Target, a DUF1018 domain-containing protein: MISTRQLKILQSLLVRRFNDREARLAFLSSLVCRELGSSKELTEDEAFKVLDWLGYNYSNEAYFDSHSTQHLSILAKCHELGWVHEATPRIPDLQRLGRWLLSKKCPVQKPLKEMTSKEVSKVIGALEKIIEKRYEKK

Starting design, a 71-residue minibinder: SSKELMEEYANALDELVEKYEKYKKEGKEDSPEAKKLKAKIIEIANEFKGIFGEDNEGFKKIEKKLKEALQ

A model of the two together, with the target as the first chain:
Amino acid sequence: MISTRQLKILQSLLVRRFNDREARLAFLSSLVCRELGSSKELTEDEAFKVLDWLGYNYSNEAYFDSHSTQHLSILAKCHELGWVHEATPRIPDLQRLGRWLLSKKCPVQKPLKEMTSKEVSKVIGALEKIIEKRYEKK
Amino acid sequence: SSKELMEEYANALDELVEKYEKYKKEGKEDSPEAKKLKAKIIEIANEFKGIFGEDNEGFKKIEKKLKEALQ
Repeated sequence: MISTRQLKILQSLLVRRFNDREARLAFLSSLVCRELGSSKELTEDEAFKVLDWLGYNYSNEAYFDSHSTQHLSILAKCHELGWVHEATPRIPDLQRLGRWLLSKKCPVQKPLKEMTSKEVSKVIGALEKIIEKRYEKK
Repeated sequence: SSKELMEEYANALDELVEKYEKYKKEGKEDSPEAKKLKAKIIEIANEFKGIFGEDNEGFKKIEKKLKEALQ
């Protein structure tokens, strides 16, 4: 199911493009190839498809505090995962991180800068598990 | 450190802008490659601004360069 955070972003973007609720639902229904009575009926994957089509800047979720050692630890894990810009690999790919932060794989769905220290610790732990899973496949 | 990370963003943008300026000089700014590069420069510049703020001295220097190169 669509998360509260995904729904908030999606509704904000749709209101800018469509003034009418029926037009917004018709658009969503066409994009996901099924009739919707509400945007709350979207799955997580359908919500990502809609956000991708609307050109959402996922980096908005991943902006970090460069003075936070916890946030810098997240960036180090991005480098381990290869979540970096291809042409400039010393720079983390915040679009990739931001999309992951919105997903159910992340234990906290809010902008990284709005997370408490405890919430950031949960995010670090989740990223560590993804890295461990990669080593298990080898 | 925060300063080192800021410098990495500034250096990355400088390198990409120089590459884009070469496309412009060769009359190739409408090519698919140049368009992708311009989009990448804008993406990374927005990240720089979002992390370090509009008032950051390093960002202000690179912002002027970006506006001249991408206009």

The site consists mostly of two target loops, one carrying Tyr63, Phe64, Ser66 and His67, the other running from His85 to Asp93. Helical residues, including Ser59, Leu94 and Gln95, border them. The binder meets this surface with its first two helices. However plausible they look, the structures and binding effects described here are all computed, and none has been measured.

Each step makes one replacement in the binder and is compared with the current lead, initially the starting design.

## Step 1: Glu47Gly

Glu47Gly comes out behind in the prediction. On binder helix 2, the glutamate hydrogen-bonds to target Ser59 and lies against target Tyr63 and Leu94, whereas glycine only grazes Leu94. The binder shifts, making new contacts near helix 2 but losing those of its Ser2 with target Ser66 and its Leu5 with target Phe64. The cost may come from this wider rearrangement.

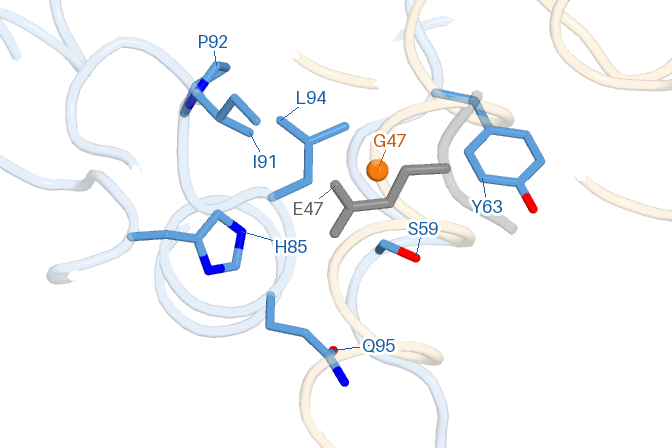
Glu47Gly near target Ser59, Tyr63 and Leu94, with the old side chain in gray, the new one in orange and target residues in blue. Here and below, any dashes link polar atoms that lie close in one sampled model; the text follows the consensus of the predictions, so the two can differ.

## Step 2: Leu16Met

With Leu16Met, predicted binding is weaker. Both side chains reach from binder helix 1 to target Thr88, so the contacts do not explain the drop. Methionine's greater flexibility may make it costlier to hold in place.

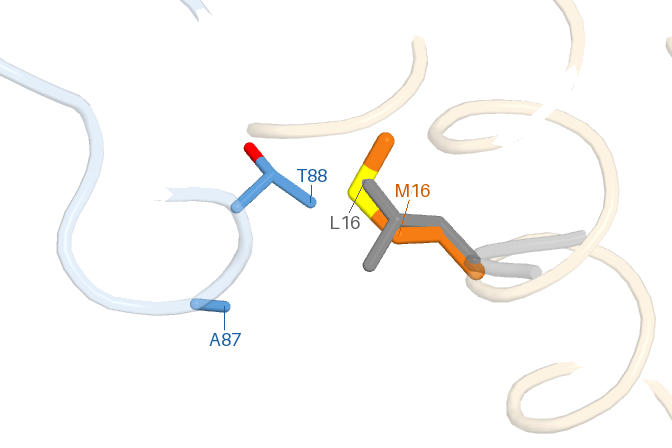
Leu16Met beside target Ala87 and Thr88.

## Step 3: Leu16Ile

Leu16Ile is predicted to be neutral. Isoleucine keeps the contact with target Thr88, while binder Tyr9 and Ile44 gain contacts with target Pro92 and Ile91, respectively. Either branched side chain seems to suit this spot, and leucine stays.

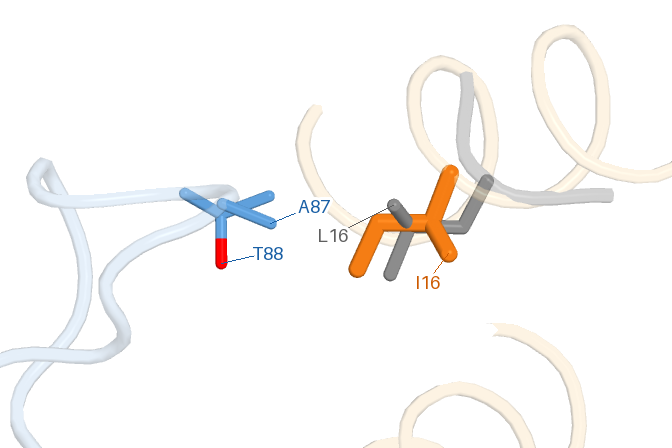
Leu16Ile with target Ala87 and Thr88.

## Step 4: Ile44Ala

Computed binding goes down sharply with Ile44Ala. The helix 2 isoleucine rests against target His85, but alanine loses that contact and only brushes target Ile91. The salt bridge from binder Glu8 to target Arg90 also disappears. Nonpolar bulk here probably supports the target's loop.

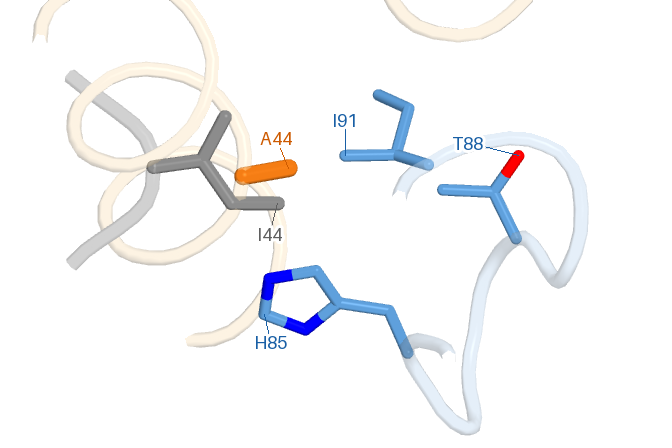
Ile44Ala among target His85, Thr88 and Ile91.

## Step 5: Ile51Arg

Ile51Arg is far inferior by the score. The isoleucine, late in binder helix 2, meets the ring of target Phe64. With arginine, the binder cannot be placed reliably, so there are no new contacts to read. A long, charged side chain is likely a poor match for this nonpolar patch.

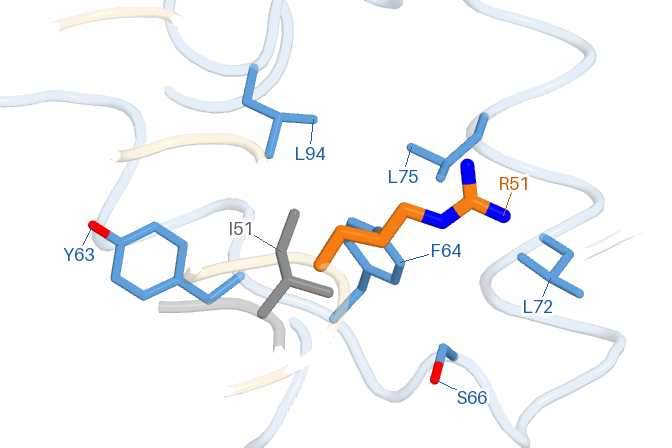
Ile51Arg with target Tyr63, Phe64, Leu72, Leu75 and Leu94.

## Step 6: Glu43Lys

Glu43Lys comes out far behind in the prediction. This helix 2 glutamate sits close to target Asp93, another negative charge, so lysine might be expected to form a salt bridge. Instead, no dependable bound arrangement emerges. The old contacts do not explain why, and one nearby charge proves a poor guide.

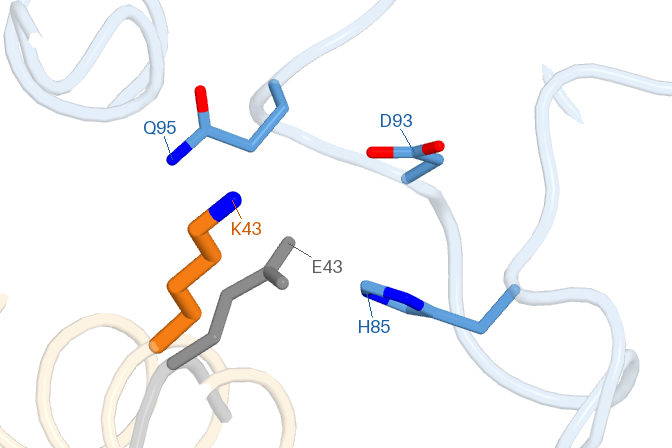
Glu43Lys near target His85, Asp93 and Gln95.

## Step 7: Ile51Met

Ile51Met is predicted to be deleterious. Methionine keeps the contact with target Phe64 and also reaches target Leu94. However, binder Glu47 leaves target Tyr63 and ends up near the like charge of target Asp93. The longer side chain may unsettle its surroundings more than the added contact repays.

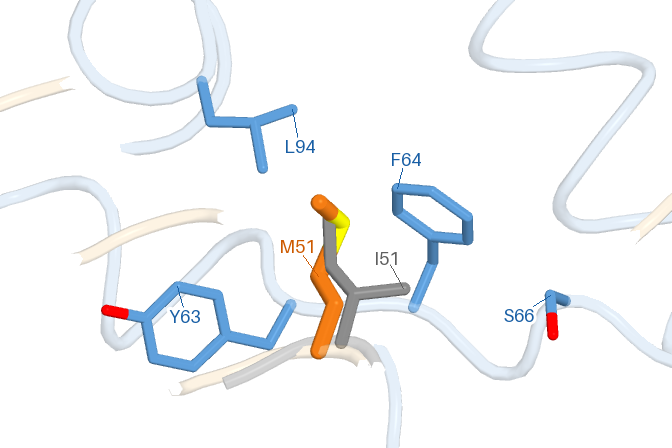
Ile51Met beside target Tyr63, Phe64 and Leu94.

## Step 8: Ala12Leu

Predicted binding is much weaker with Ala12Leu. Both residues touch target Thr88 and Ile91 from helix 1. With leucine, binder Leu16 loses target Thr88, and a new hydrogen bond from the backbone of binder Gly50 to target Lys113 does not compensate. Alanine probably fills the available space already, so extra bulk would push helix and loop apart.

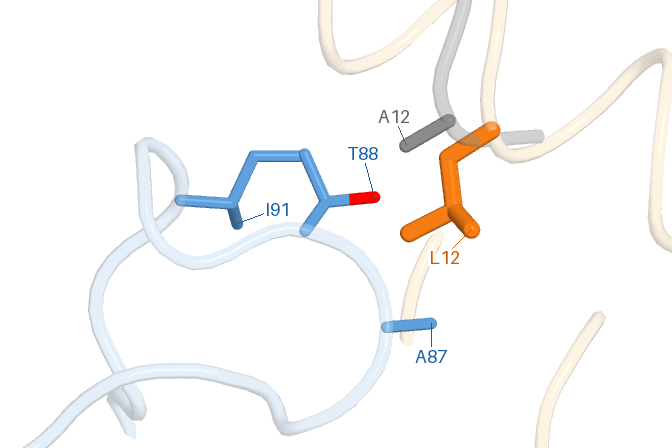
Ala12Leu facing target Ala87, Thr88 and Ile91.

## Step 9: Ser2His

Ser2His leaves computed binding about level. At the start of binder helix 1, histidine lies against target Ser66 and His67 as serine does, but lacks serine's hydrogen bond to Ser66. That bond appears dispensable when the other contacts remain. Serine is kept.

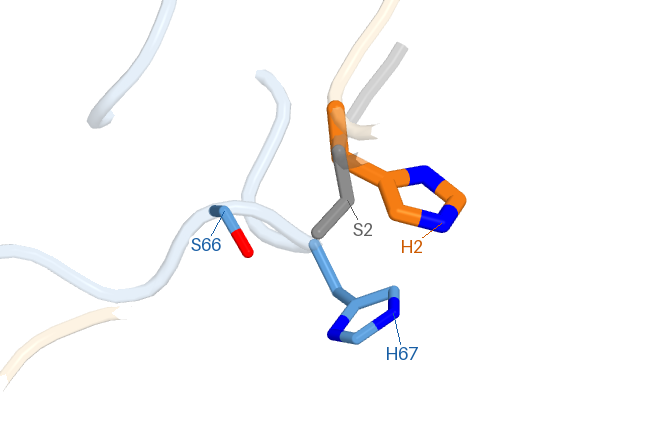
Ser2His next to target Ser66 and His67.

## Step 10: Lys40Asp

Computed binding goes up with Lys40Asp, and this design becomes the current lead. The helix 2 lysine touches and hydrogen-bonds to target His85. The shorter, negative aspartate sits against target Ala87 instead, and binder Glu43 moves against His85.

Binder Glu47 gives up target Ser59 and Tyr63, and in the new lead it hydrogen-bonds to target His85 and the backbone of target Leu94. Binder Glu8 loosens its contact with target Arg90. Removing the lysine may let helix 2 settle better around the histidine, though the effects of length and charge cannot be separated.

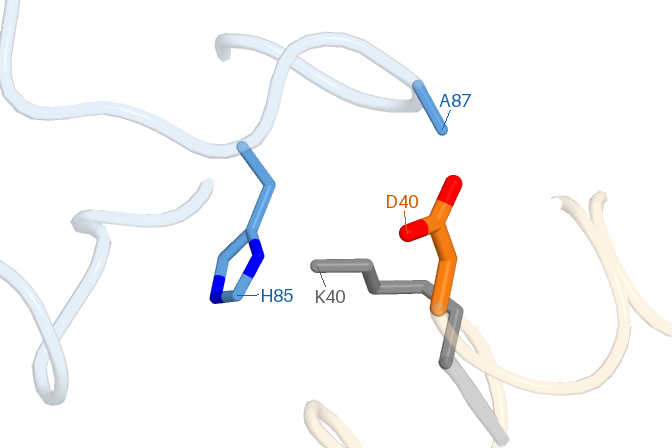
Lys40Asp with target His85 and Ala87.

## Step 11: Ala12Leu

On the lead carrying Asp40, Ala12Leu is predicted to be strongly deleterious. Alanine still nestles against target Thr88 and Ile91, while the leucine variant has no trustworthy placement on the target. A large loss in both backgrounds supports the idea that space here is tight.

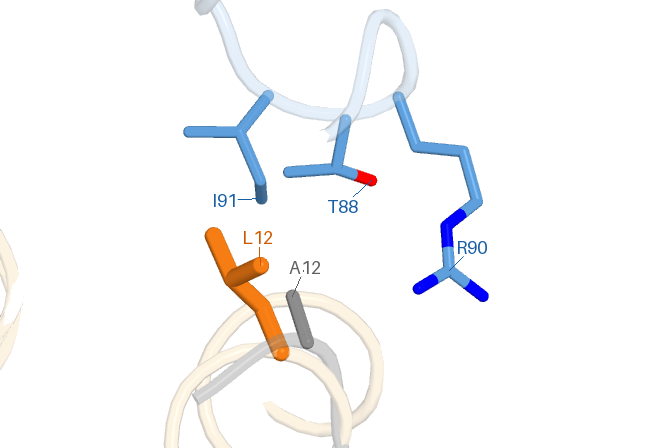
Ala12Leu near target Thr88, Arg90 and Ile91.

## Step 12: Gly50Leu

Gly50Leu makes little difference by the score. On helix 2, leucine turns glycine's marginal contact with target Tyr63 into a full one. Meanwhile, binder Glu47 loses its hydrogen bond to target His85, and binder Ile51 loses target Leu94. The gain and losses may cancel, and glycine stays.

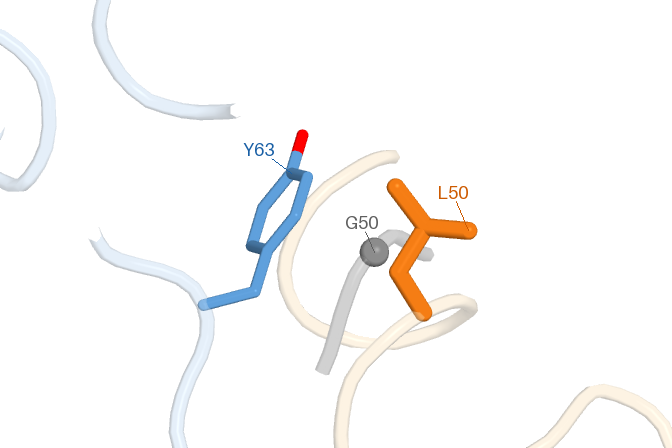
Gly50Leu beside target Tyr63.

## Step 13: Glu8Arg

The prediction puts Glu8Arg about even with the current lead. The helix 1 glutamate now only skims target Arg90 and Ile91, while arginine lies against both. Since reversing the charge beside Arg90 matters so little, this position probably contributes little in this lead. Glutamate is retained.

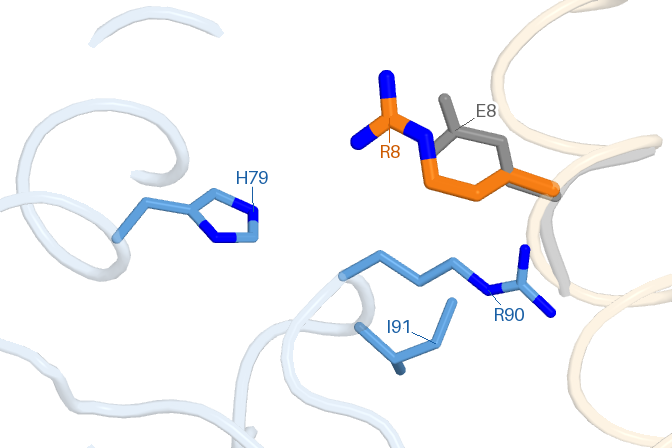
Glu8Arg with target His79, Arg90 and Ile91.

## Step 14: Ile51Met

Applied to the Asp40 lead, Ile51Met sends computed binding far down. Isoleucine now touches target Tyr63, Phe64 and Leu94, and methionine keeps only the last two. Binder Ser2 also loses target His67, and binder Phe52 loses target Ser66. The longer chain seems to disturb the fit along this whole loop.

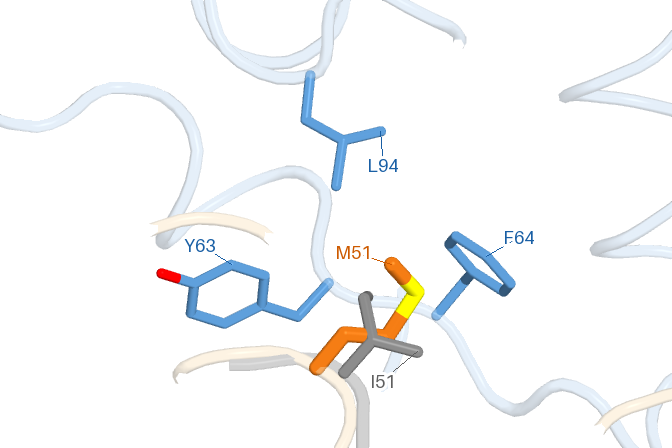
Ile51Met among target Tyr63, Phe64 and Leu94.

## Step 15: Glu43Ser

Glu43Ser is predicted to be neutral and is not adopted. Serine removes the like-charge pairing with target Asp93, but retains little of glutamate's contact with target His85 and Gln95. Binder Ile44 gains target Ile91, while binder Ala12 loses target Thr88. Any relief from repulsion may be offset by the lost contacts.

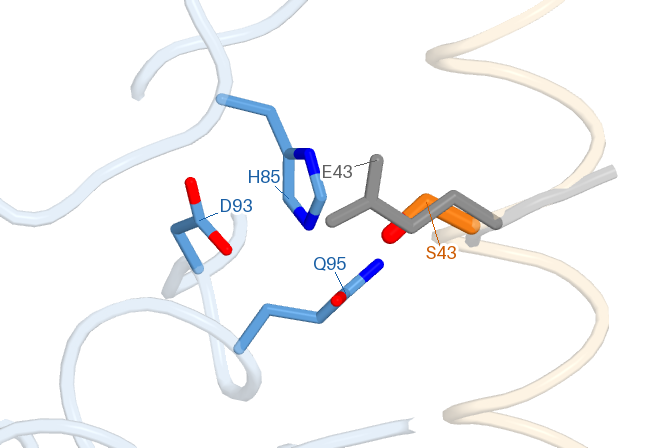
Glu43Ser beside target His85, Asp93 and Gln95.

## Step 16: Glu47Gly

With Asp40 in place, Glu47Gly leaves predicted binding essentially unchanged. The hydrogen bonds to target His85 and the Leu94 backbone vanish, and glycine makes only faint contact with target Tyr63 and Leu94. The like-charge pairing with target Asp93 vanishes too, which may balance the loss. Glutamate stays, but the contrast with step 1 suggests that its value depends on its surroundings.

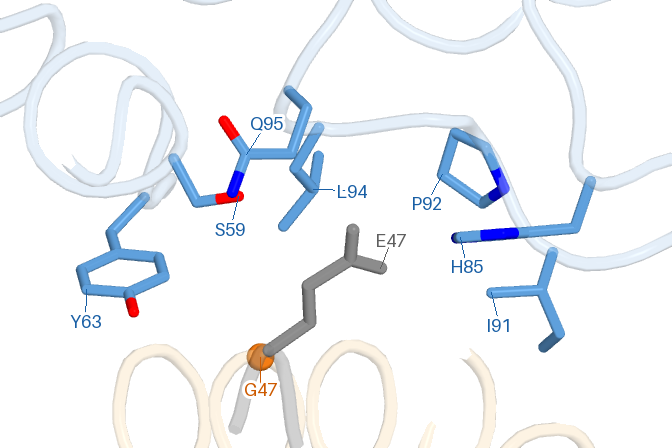
Glu47Gly near target Tyr63, His85 and Leu94.

## Step 17: Tyr9Val

Tyr9Val is inferior by the score. The tyrosine reaches from helix 1 to target Ile91, which the shorter valine hardly meets. Binder Phe48 picks up target Phe64 and Ile91, but binder Phe52 loses target Ser66. Covering Ile91 from this position apparently takes a larger side chain.

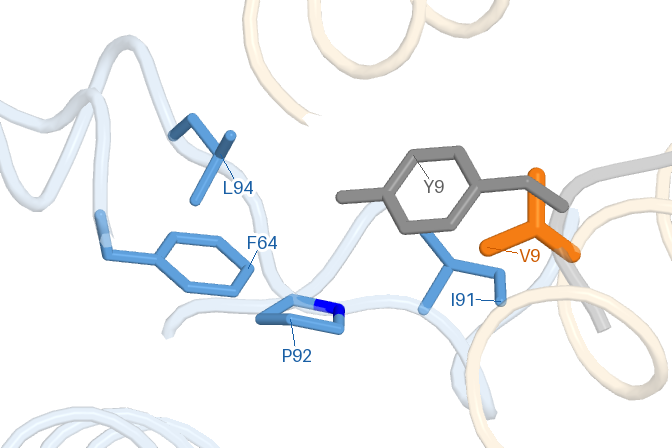
Tyr9Val with target Phe64, Ile91, Pro92 and Leu94.

## Step 18: Ile51Leu

Ile51Leu comes out behind in the prediction. Leucine touches the same target residues as isoleucine, Tyr63, Phe64 and Leu94, but binder Phe52 parts from target Ser66. The two side chains are equal in size, so the likely issue is shape, as leucine branches farther from the backbone.

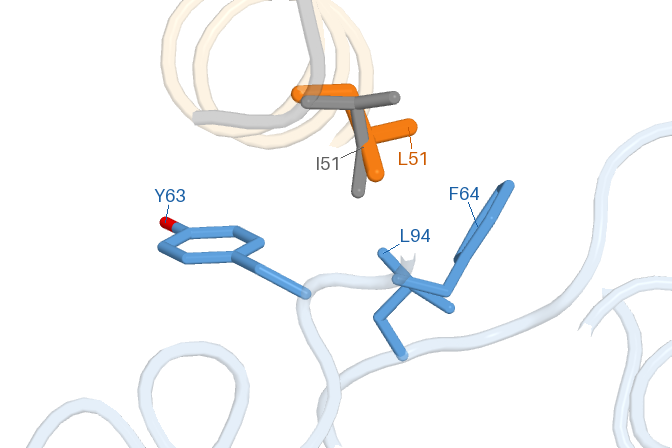
Ile51Leu facing target Tyr63, Phe64 and Leu94.

## Step 19: Ile51Val

Predicted binding is stronger with Ile51Val, which is carried forward. Valine keeps target Tyr63 and Phe64 and gives up target Leu94. It branches close to the backbone like isoleucine but is one carbon smaller, which may let the helix sit more comfortably against the two rings. This reading also fits the predicted losses with arginine, methionine and leucine.

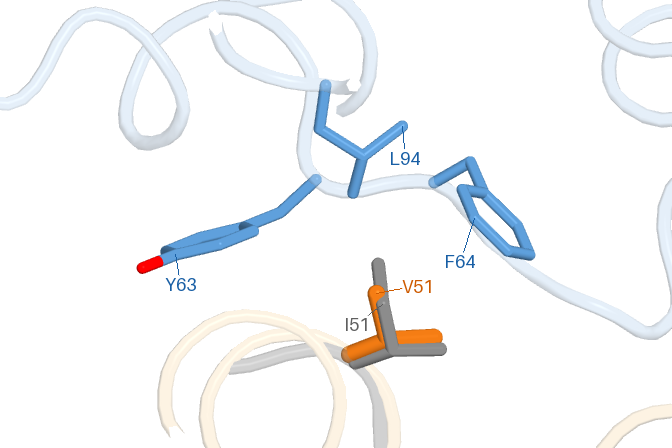
Ile51Val beside target Tyr63, Phe64 and Leu94.

## The resulting design

The best design overall is Lys40Asp/Ile51Val: SSKELMEEYANALDELVEKYEKYKKEGKEDSPEAKKLKADIIEIANEFKGVFGEDNEGFKKIEKKLKEALQ

It comes out far ahead of the starting design in the prediction, with a confidently modelled interface. That model includes salt bridges from binder Glu15 to target Arg90 and from binder Lys36 to target Glu86, though neither binder position is varied in these steps.

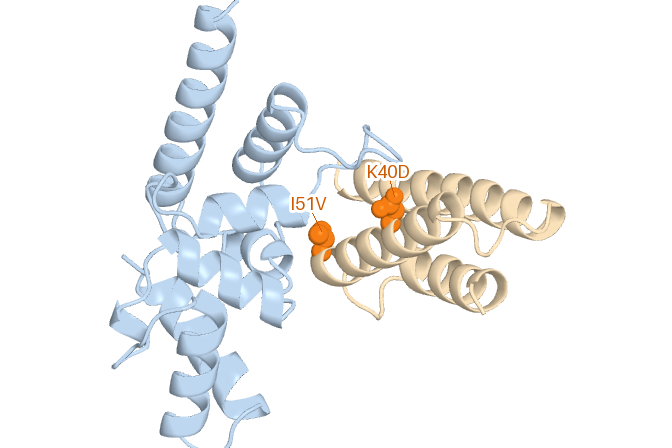
The whole final complex, with the target in pale blue, the binder in pale orange and the side chains that differ from the start as orange spheres.

## What the target wants

The predictions favor closely fitted, largely nonpolar contacts with both target loops. Against target Tyr63 and Phe64, binder position 51 does best with compact valine, followed by isoleucine. Along the other loop, the binder is best served by a large residue such as Tyr9 on target Ile91, a small Ala12 against target Thr88 and Ile91, leucine or isoleucine at 16 beside target Thr88, and the bulk of Ile44 against target His85. At binder position 40, near target His85 and Ala87, aspartate is preferred to lysine.

Binder positions 2, 8 and 50 tolerate the replacements tried, as do 43 (serine) and 47 (glycine) once Asp40 is present. The predictions argue against enlarging Ala12, shrinking Tyr9 or Ile44, and placing methionine at 16, lysine at 43, or leucine, methionine or arginine at 51. They reward a good fit more consistently than an added contact or an apparently matching charge.